Scientist: The target is the osmotically inducible protein OsmC from Actinomycetes.

Target sequence: MAELHVDVRVAAGSRVGDLSPAYVIPHPWTDGGIAVEGGGTGAHLLLTAVACCVLNDVFREAEPGIPVDGVLVGASGDFDSETWSTTAIDYDVSIDSPEAGDVIARLLETVEIVAEIPRVVRGDVTVSRR

Starting minibinder sequence: GISDVDLEKMSLKEVVAYAEKALKEIEENASTAYRKFIAKIVKRSLGDLQKALAAEEAGDEAGAFSEYQLSSYKEHAQRLFSRYDNQ

Structure prediction before any mutation:
Amino acid sequence: MAELHVDVRVAAGSRVGDLSPAYVIPHPWTDGGIAVEGGGTGAHLLLTAVACCVLNDVFREAEPGIPVDGVLVGASGDFDSETWSTTAIDYDVSIDSPEAGDVIARLLETVEIVAEIPRVVRGDVTVSRR
Amino acid sequence: GISDVDLEKMSLKEVVAYAEKALKEIEENASTAYRKFIAKIVKRSLGDLQKALAAEEAGDEAGAFSEYQLSSYKEHAQRLFSRYDNQ
Repeated sequence: MAELHVDVRVAAGSRVGDLSPAYVIPHPWTDGGIAVEGGGTGAHLLLTAVACCVLNDVFREAEPGIPVDGVLVGASGDFDSETWSTTAIDYDVSIDSPEAGDVIARLLETVEIVAEIPRVVRGDVTVSRR
Repeated sequence: GISDVDLEKMSLKEVVAYAEKALKEIEENASTAYRKFIAKIVKRSLGDLQKALAAEEAGDEAGAFSEYQLSSYKEHAQRLFSRYDNQ
């Protein structure tokens, strides 16, 4: 069988209460840290990096004037055990804010453009052993 | 609990009054770090609501909430109260 499906969820701020985390990562924007619901396999950790990068960029890009009280990011991926590769990664973002939906939608568009880890995954990056 | 209310049906003045009452209850009874964190957010959101009410009463259109802004603040407050009650 060639398919393994992997899911993670990460949350910070007001959204931490939505999760039953396996672990918590220190977080510069919130005292409660980033709650992580997922496992510790390489696949889970790759998705966690994608999700946390998006989460942190929401906080960063909002700072000038958009109150962001909580963020939850779900990331999922399929792993092809025959090729030993992840063929697709999808994520969704839910932001807890008093701001209007069109303001939040524009914030998310910006985050999608600027998020570094999703860009690295989408692009070709050479990984080698020395 | 404090989430047993329908904020969408309230005027801005009524939401402010309710949020003031709710914040007092939250601050007196918050026993966990999470609930104390929610209290901080409610306090900031109440401050925003109070400023908007003051602007409306003063006829300051730039400072007042649009219907869309008010609805968004109500939905946000409704979520905060629910998170407080459920934690």

All structures and binding outcomes here are computed predictions, not measurements.

The first mutant is R83L. On binder helix 3, Arg83 rests on the target's Ser14, hydrogen-bonds to its backbone and forms a salt bridge with Asp18, though it sits near the positive Arg15. What does leucine do?

Colleague: It brings a large predicted loss, and no reliable bound arrangement emerges. Leucine removes the charge repulsion, but probably leaves this polar patch without a partner. The starting design remains the current lead.

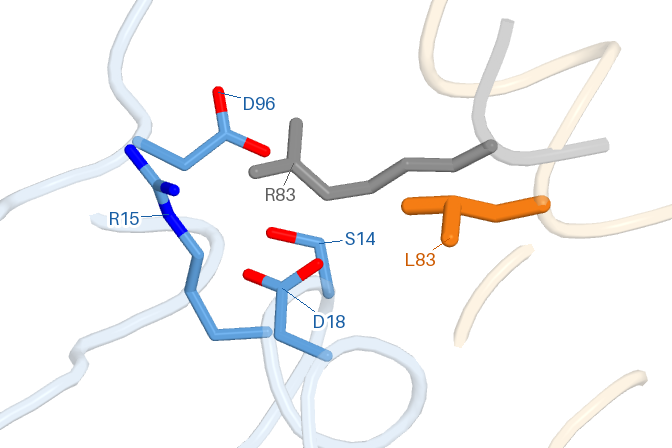
R83L, with the old side chain in gray, the new one in orange, and target residues Ser14, Arg15, Asp18 and Asp96 in blue. Each close-up shows one of several predicted models, with close polar atoms joined by dashes; the discussion ignores those that don't recur across predictions.

Scientist: What about Y34W/Y68F? Binder Tyr34, on helix 2, lies against the target's Ser14 and Gly17 and hydrogen-bonds to the Ser14 backbone. Binder Tyr68, on helix 3, touches Ala100 and bonds to the Gly101 backbone.

Colleague: This is expected to be a much weaker binder, with no dependable placement on the target. Losing the tyrosine hydroxyls may matter, but the pair doesn't show which mutation is responsible.

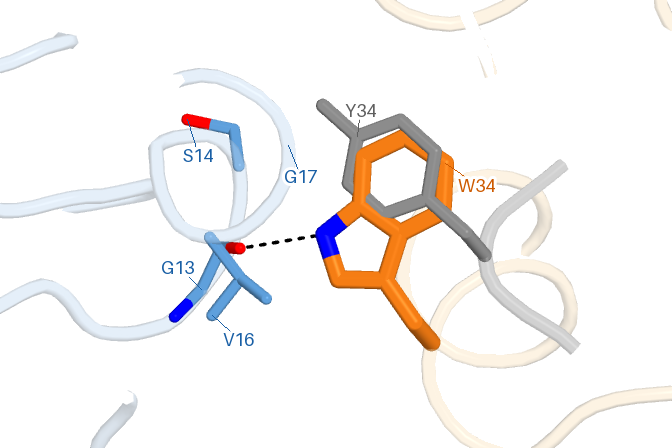
Y34W beside target residues Gly13, Ser14, Val16 and Gly17.

Scientist: And Y34L alone, replacing the ring that meets the target's Ser14 and Gly17?

Colleague: It is predicted to be very harmful, leaving the binder's position uncertain. Leucine has neither a flat ring nor a hydroxyl, so it probably cannot both cover and hydrogen-bond to that stretch of backbone.

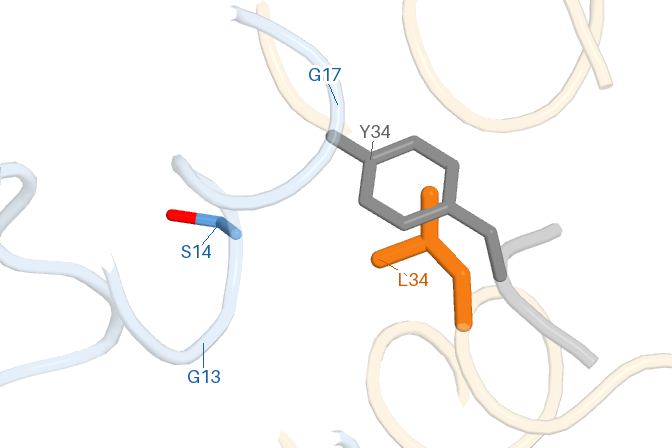
Y34L with the target's Gly13, Ser14 and Gly17.

Scientist: In R44Y/S72L, the binder's Arg44 on helix 2 starts out paired with target Asp69, and its Ser72 on helix 3 hydrogen-bonds to the backbone of Pro98 and Glu99. How does that fare?

Colleague: The predicted loss is large, and the new contacts can't be assigned. Both mutations replace residues making polar contacts, so either could contribute.

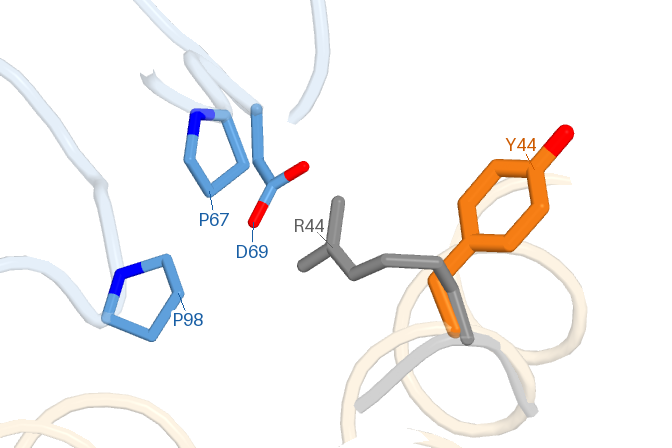
R44Y, overlaid on the earlier design's pose, near target Pro67, Asp69 and Pro98.

Scientist: Suppose R44Y comes by itself, changing only the partner of target Asp69?

Colleague: That is enough for a large predicted loss, again without a trustworthy complex. Neutral tyrosine cannot form the salt bridge, which is the likely cause. The effect of S72L alone stays unknown.

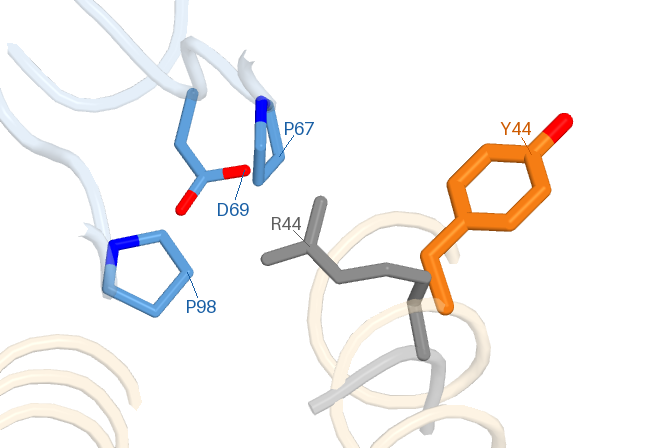
R44Y facing target residues Pro67, Asp69 and Pro98.

Scientist: Y68K replaces the binder tyrosine that touches target Ala100 and bonds to the Gly101 backbone. What happens?

Colleague: The mutant is expected to be a stronger binder and becomes the current lead. Lys68 still lies against Ala100, but trades the backbone bond for a salt bridge with the target's Asp102. Its carbon chain seems to preserve the packing while its charged tip reaches the acid.

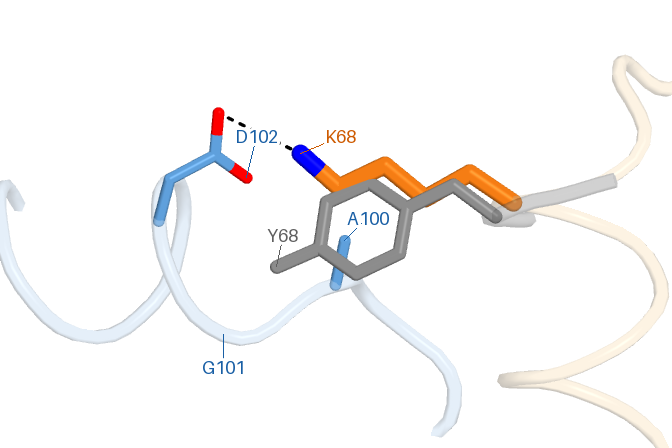
Y68K alongside the target's Ala100, Gly101 and Asp102.

Scientist: With Lys68 carried forward, consider I41Y/R83F. Binder Ile41, on helix 2, leans on target Asp69. Binder Arg83 touches Ser14, sits near Arg15 and now pairs with Asp96 as well as Asp18.

Colleague: Together they are predicted to be very harmful, and no clear binding mode appears. Tyrosine might crowd Asp69, and phenylalanine offers the aspartates no hydrogen bond, but those effects can't be separated.

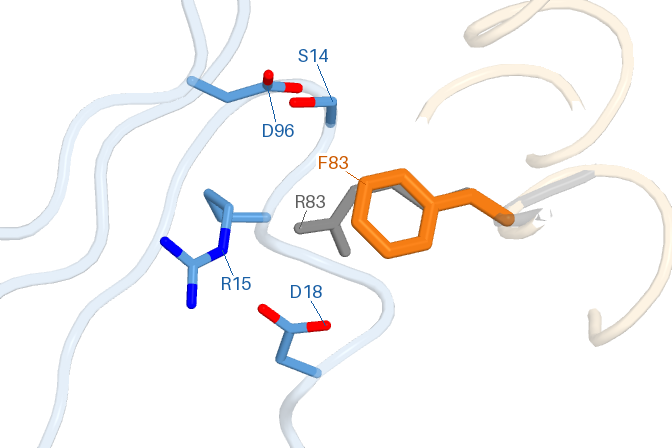
R83F, superimposed on the earlier design's pose, with target Ser14, Arg15, Asp18 and Asp96.

Scientist: How about R44K/R83K? Binder Arg44 pairs with target Asp69, and binder Arg83 with Asp18 and Asp96.

Colleague: A large predicted loss, with no credible docked structure. Both charges are retained, so arginine's longer reach or broader hydrogen-bonding group probably matters at one or both positions.

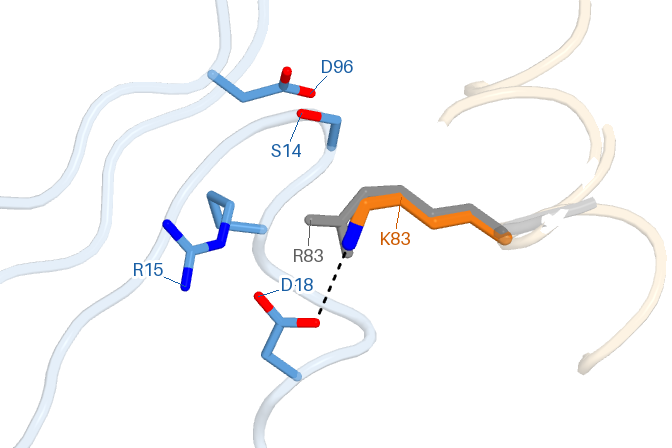
R83K among target residues Ser14, Arg15, Asp18 and Asp96.

Scientist: On binder helix 3, Tyr73 sits against the target's Pro98. What does Y73I give?

Colleague: It is expected to be a far weaker binder, and its interface is unresolved. A short side chain that branches near the backbone may fail to reach the proline.

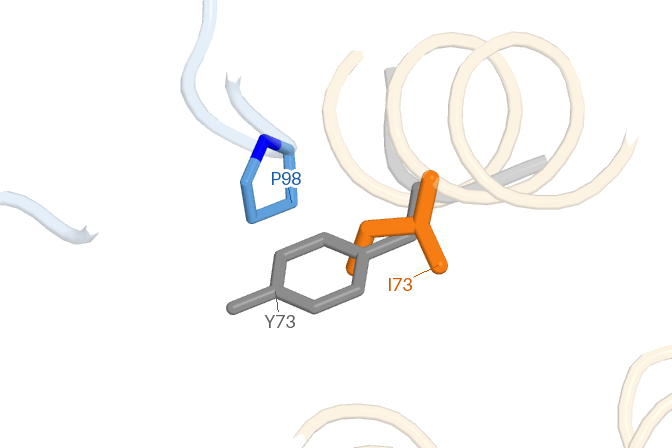
Y73I next to the target's Pro98.

Scientist: Take A52S/Y73R. Binder Ala52, on helix 2, has no lasting target contact, while Tyr73 has that contact with target Pro98.

Colleague: This is a predicted gain, and both mutations enter the current lead. Arg73 keeps the Pro98 contact and adds a salt bridge to target Glu99, whereas Ser52 finds no regular partner. The new bridge is a plausible explanation, though neither mutation is assessed alone.

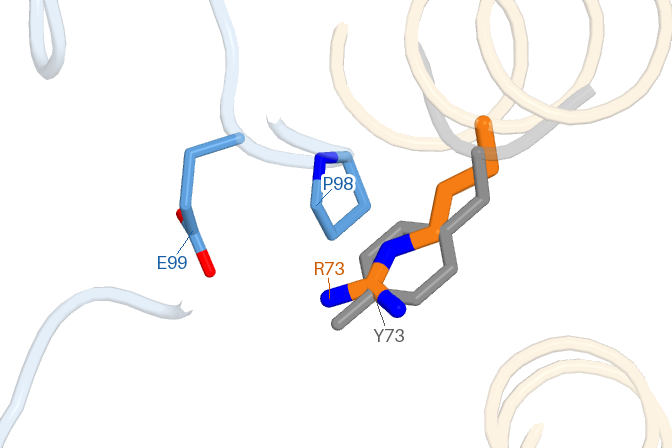
Y73R with target residues Pro98 and Glu99.

Scientist: What does R44A do, at the binder arginine that pairs with target Asp69?

Colleague: It is predicted to be very harmful. Ala44 makes no persistent contact with the target. The binder's His76 now presses against Asp69, but that apparently cannot replace the salt bridge.

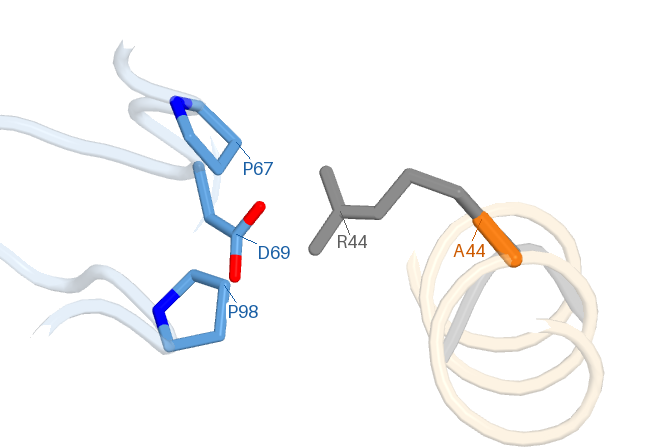
R44A near the target's Pro67, Asp69 and Pro98.

Scientist: And R44V, putting valine in place of that same partner of target Asp69?

Colleague: Another large predicted loss, this time without a settled position on the target. As with tyrosine and alanine, the likely problem is the missing positive charge beside the aspartate.

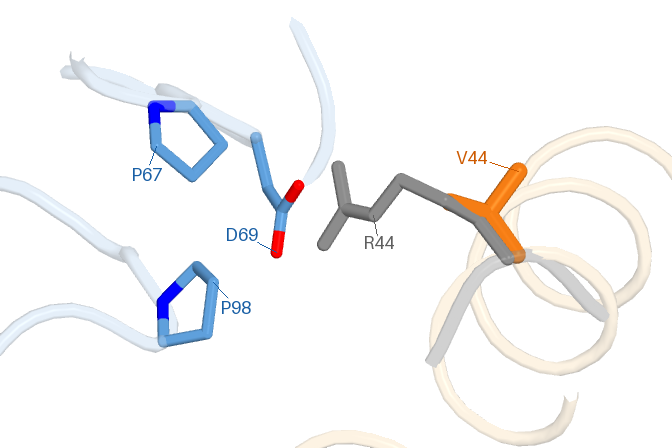
R44V opposite target Pro67, Asp69 and Pro98.

Scientist: Binder Arg73 lies on target Pro98 and pairs with Glu99. How does R73K compare?

Colleague: It is expected to be a weaker binder, so arginine stays. Lys73 keeps both interactions, and binder Ser72 even gains a hydrogen bond to the target's Ala100 backbone. The contacts don't explain this loss.

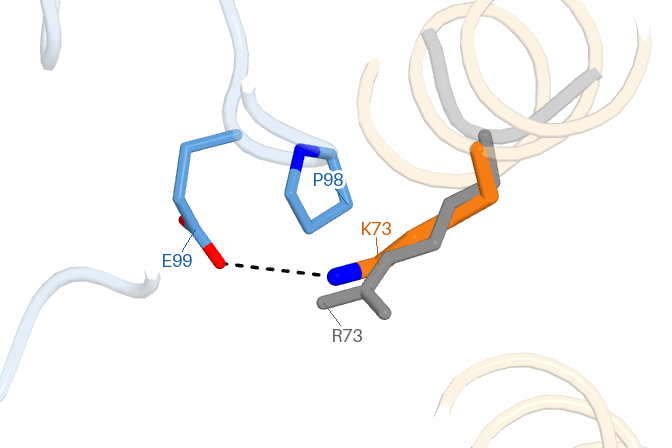
R73K beside the target's Pro98 and Glu99.

Scientist: H76N/R79Y changes binder helix 3. His76 hydrogen-bonds to target Asp69 and touches Ser97 and Pro98. Arg79 pairs with target Asp96 and bonds to the Ser97 backbone. What is the result?

Colleague: The pair is predicted to be highly harmful, and no convincing complex forms. Asparagine may be too small to cover histidine's contacts, and tyrosine cannot keep the salt bridge. Either or both could be responsible.

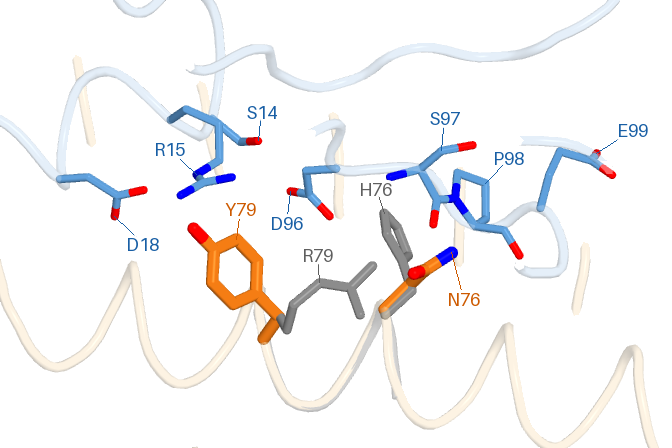
H76N/R79Y, laid onto the earlier design's pose, with target residues including Arg15, Asp96, Ser97 and Pro98.

Scientist: Phe37, on binder helix 2, covers the target's Gly13 and Ser14. What about F37H?

Colleague: That is a predicted loss. His37 still touches Gly13 but no longer Ser14, suggesting that the smaller, more polar ring covers this surface less well.

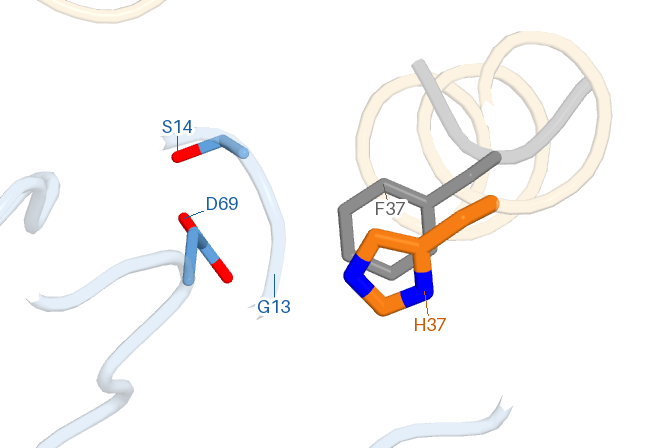
F37H with target Gly13, Ser14 and Asp69.

Scientist: How does S72E/R73W fare? Binder Ser72 bonds to the backbone of target Pro98 and Glu99, and binder Arg73 touches that proline and pairs with that glutamate.

Colleague: The mutant is expected to be a much weaker binder, with contacts too uncertain to describe. It adds a negative charge and removes a positive one beside an acidic loop, which may cause repulsion. Extra bulk could also matter, and neither mutation can be singled out.

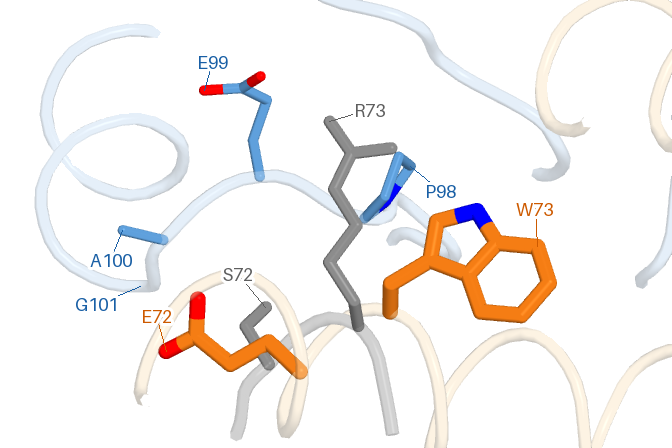
S72E/R73W along the target's Pro98, Glu99, Ala100 and Gly101.

Scientist: What if R73T alone replaces the arginine on target Pro98 and Glu99?

Colleague: The predicted loss is large, and the binder cannot be placed reliably. Threonine is short and branched like isoleucine, which supports the idea that this position needs reach. It also lacks a charge for Glu99.

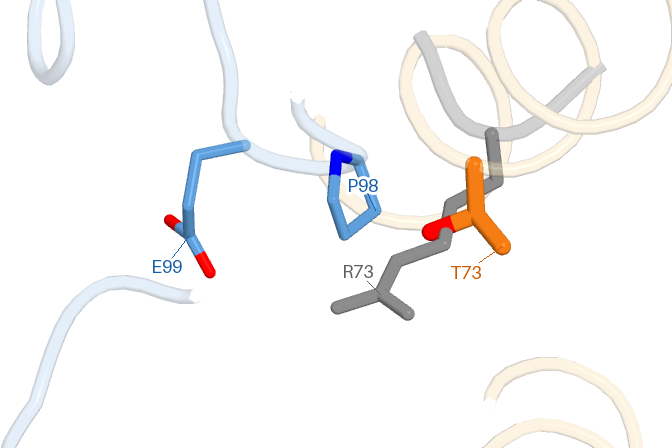
R73T facing target residues Pro98 and Glu99.

Scientist: And S72Q, at the binder serine that bonds to the backbone of target Pro98 and Glu99?

Colleague: It is predicted to be harmful. Gln72 touches target Ala100 instead of making those bonds, and binder Lys68 loses its salt bridge to Asp102. The longer side chain may disturb the close fit against this loop.

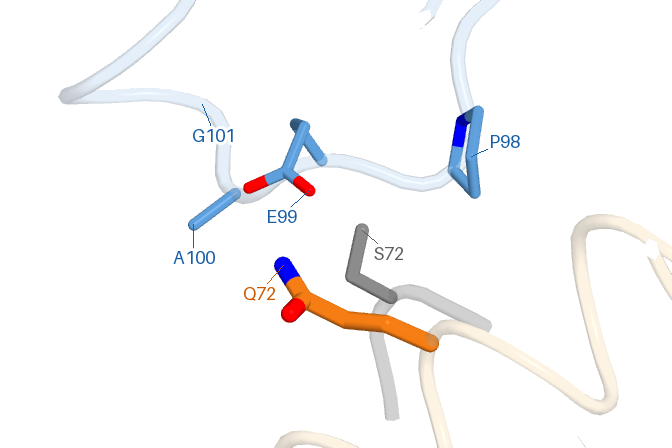
S72Q near target Pro98, Glu99, Ala100 and Gly101.

Scientist: What does R83Y do? In the current lead, Arg83 touches target Ser14 and bonds to its backbone, pairs with Asp18 and Asp96, and sits near Arg15.

Colleague: It is predicted to be helpful and joins the current lead. Tyr83 lies across the target's Ser14, Arg15, Gly17 and Asp18, hydrogen-bonding to Arg15 and Asp18. Broader packing with polar bonds probably outweighs the lost salt bridges, and leucine could not offer that combination. Position 83 no longer repels Arg15, though binder Arg79 now sits close to that charge.

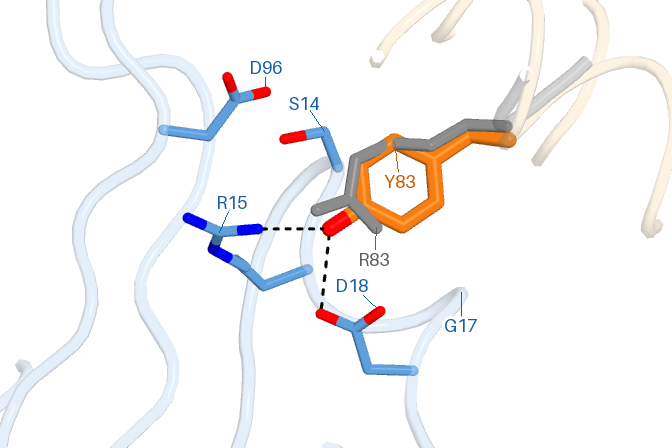
R83Y among the target's Ser14, Arg15, Gly17, Asp18 and Asp96.

Scientist: Which design ranks best overall?

Colleague: The one carrying A52S/Y68K/Y73R/R83Y. It is expected to be a much stronger binder than the starting design, and its interface is modelled with confidence.

Final sequence: GISDVDLEKMSLKEVVAYAEKALKEIEENASTAYRKFIAKIVKRSLGDLQKSLAAEEAGDEAGAFSEKQLSSRKEHAQRLFSYYDNQ

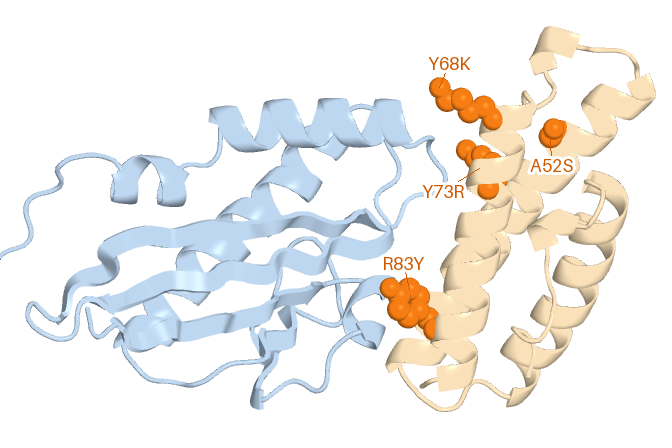
The whole final complex, with the target in pale blue, the binder in pale orange and side chains that differ from the start as orange spheres.

Scientist: So what does this target want from a binder?

Colleague: The predictions favor long, positive side chains facing its acids: binder Arg44 for target Asp69, Lys68 for Asp102, Arg73 for Glu99 and Arg79 for Asp96. Charge alone seems insufficient, since arginine outranks lysine at position 73.

Against the target's stretch from Gly13 to Asp18, they favor aromatic rings: the binder's Phe37 for packing, and its Tyr34 and Tyr83 for packing combined with hydrogen bonds. Near target Pro98, they favor a small hydrogen-bonding side chain, the binder's Ser72. Binder Ile38 and Gln87 add contacts with Ser14 and Gly17 respectively, while binder Ile41 and His76 meet Asp69. Their individual importance, like that of Arg79, is not isolated.

The predictions argue against uncharged residues at binder position 44, short branched ones at 73, leucine at 34 or 83, histidine at 37 and added bulk at 72.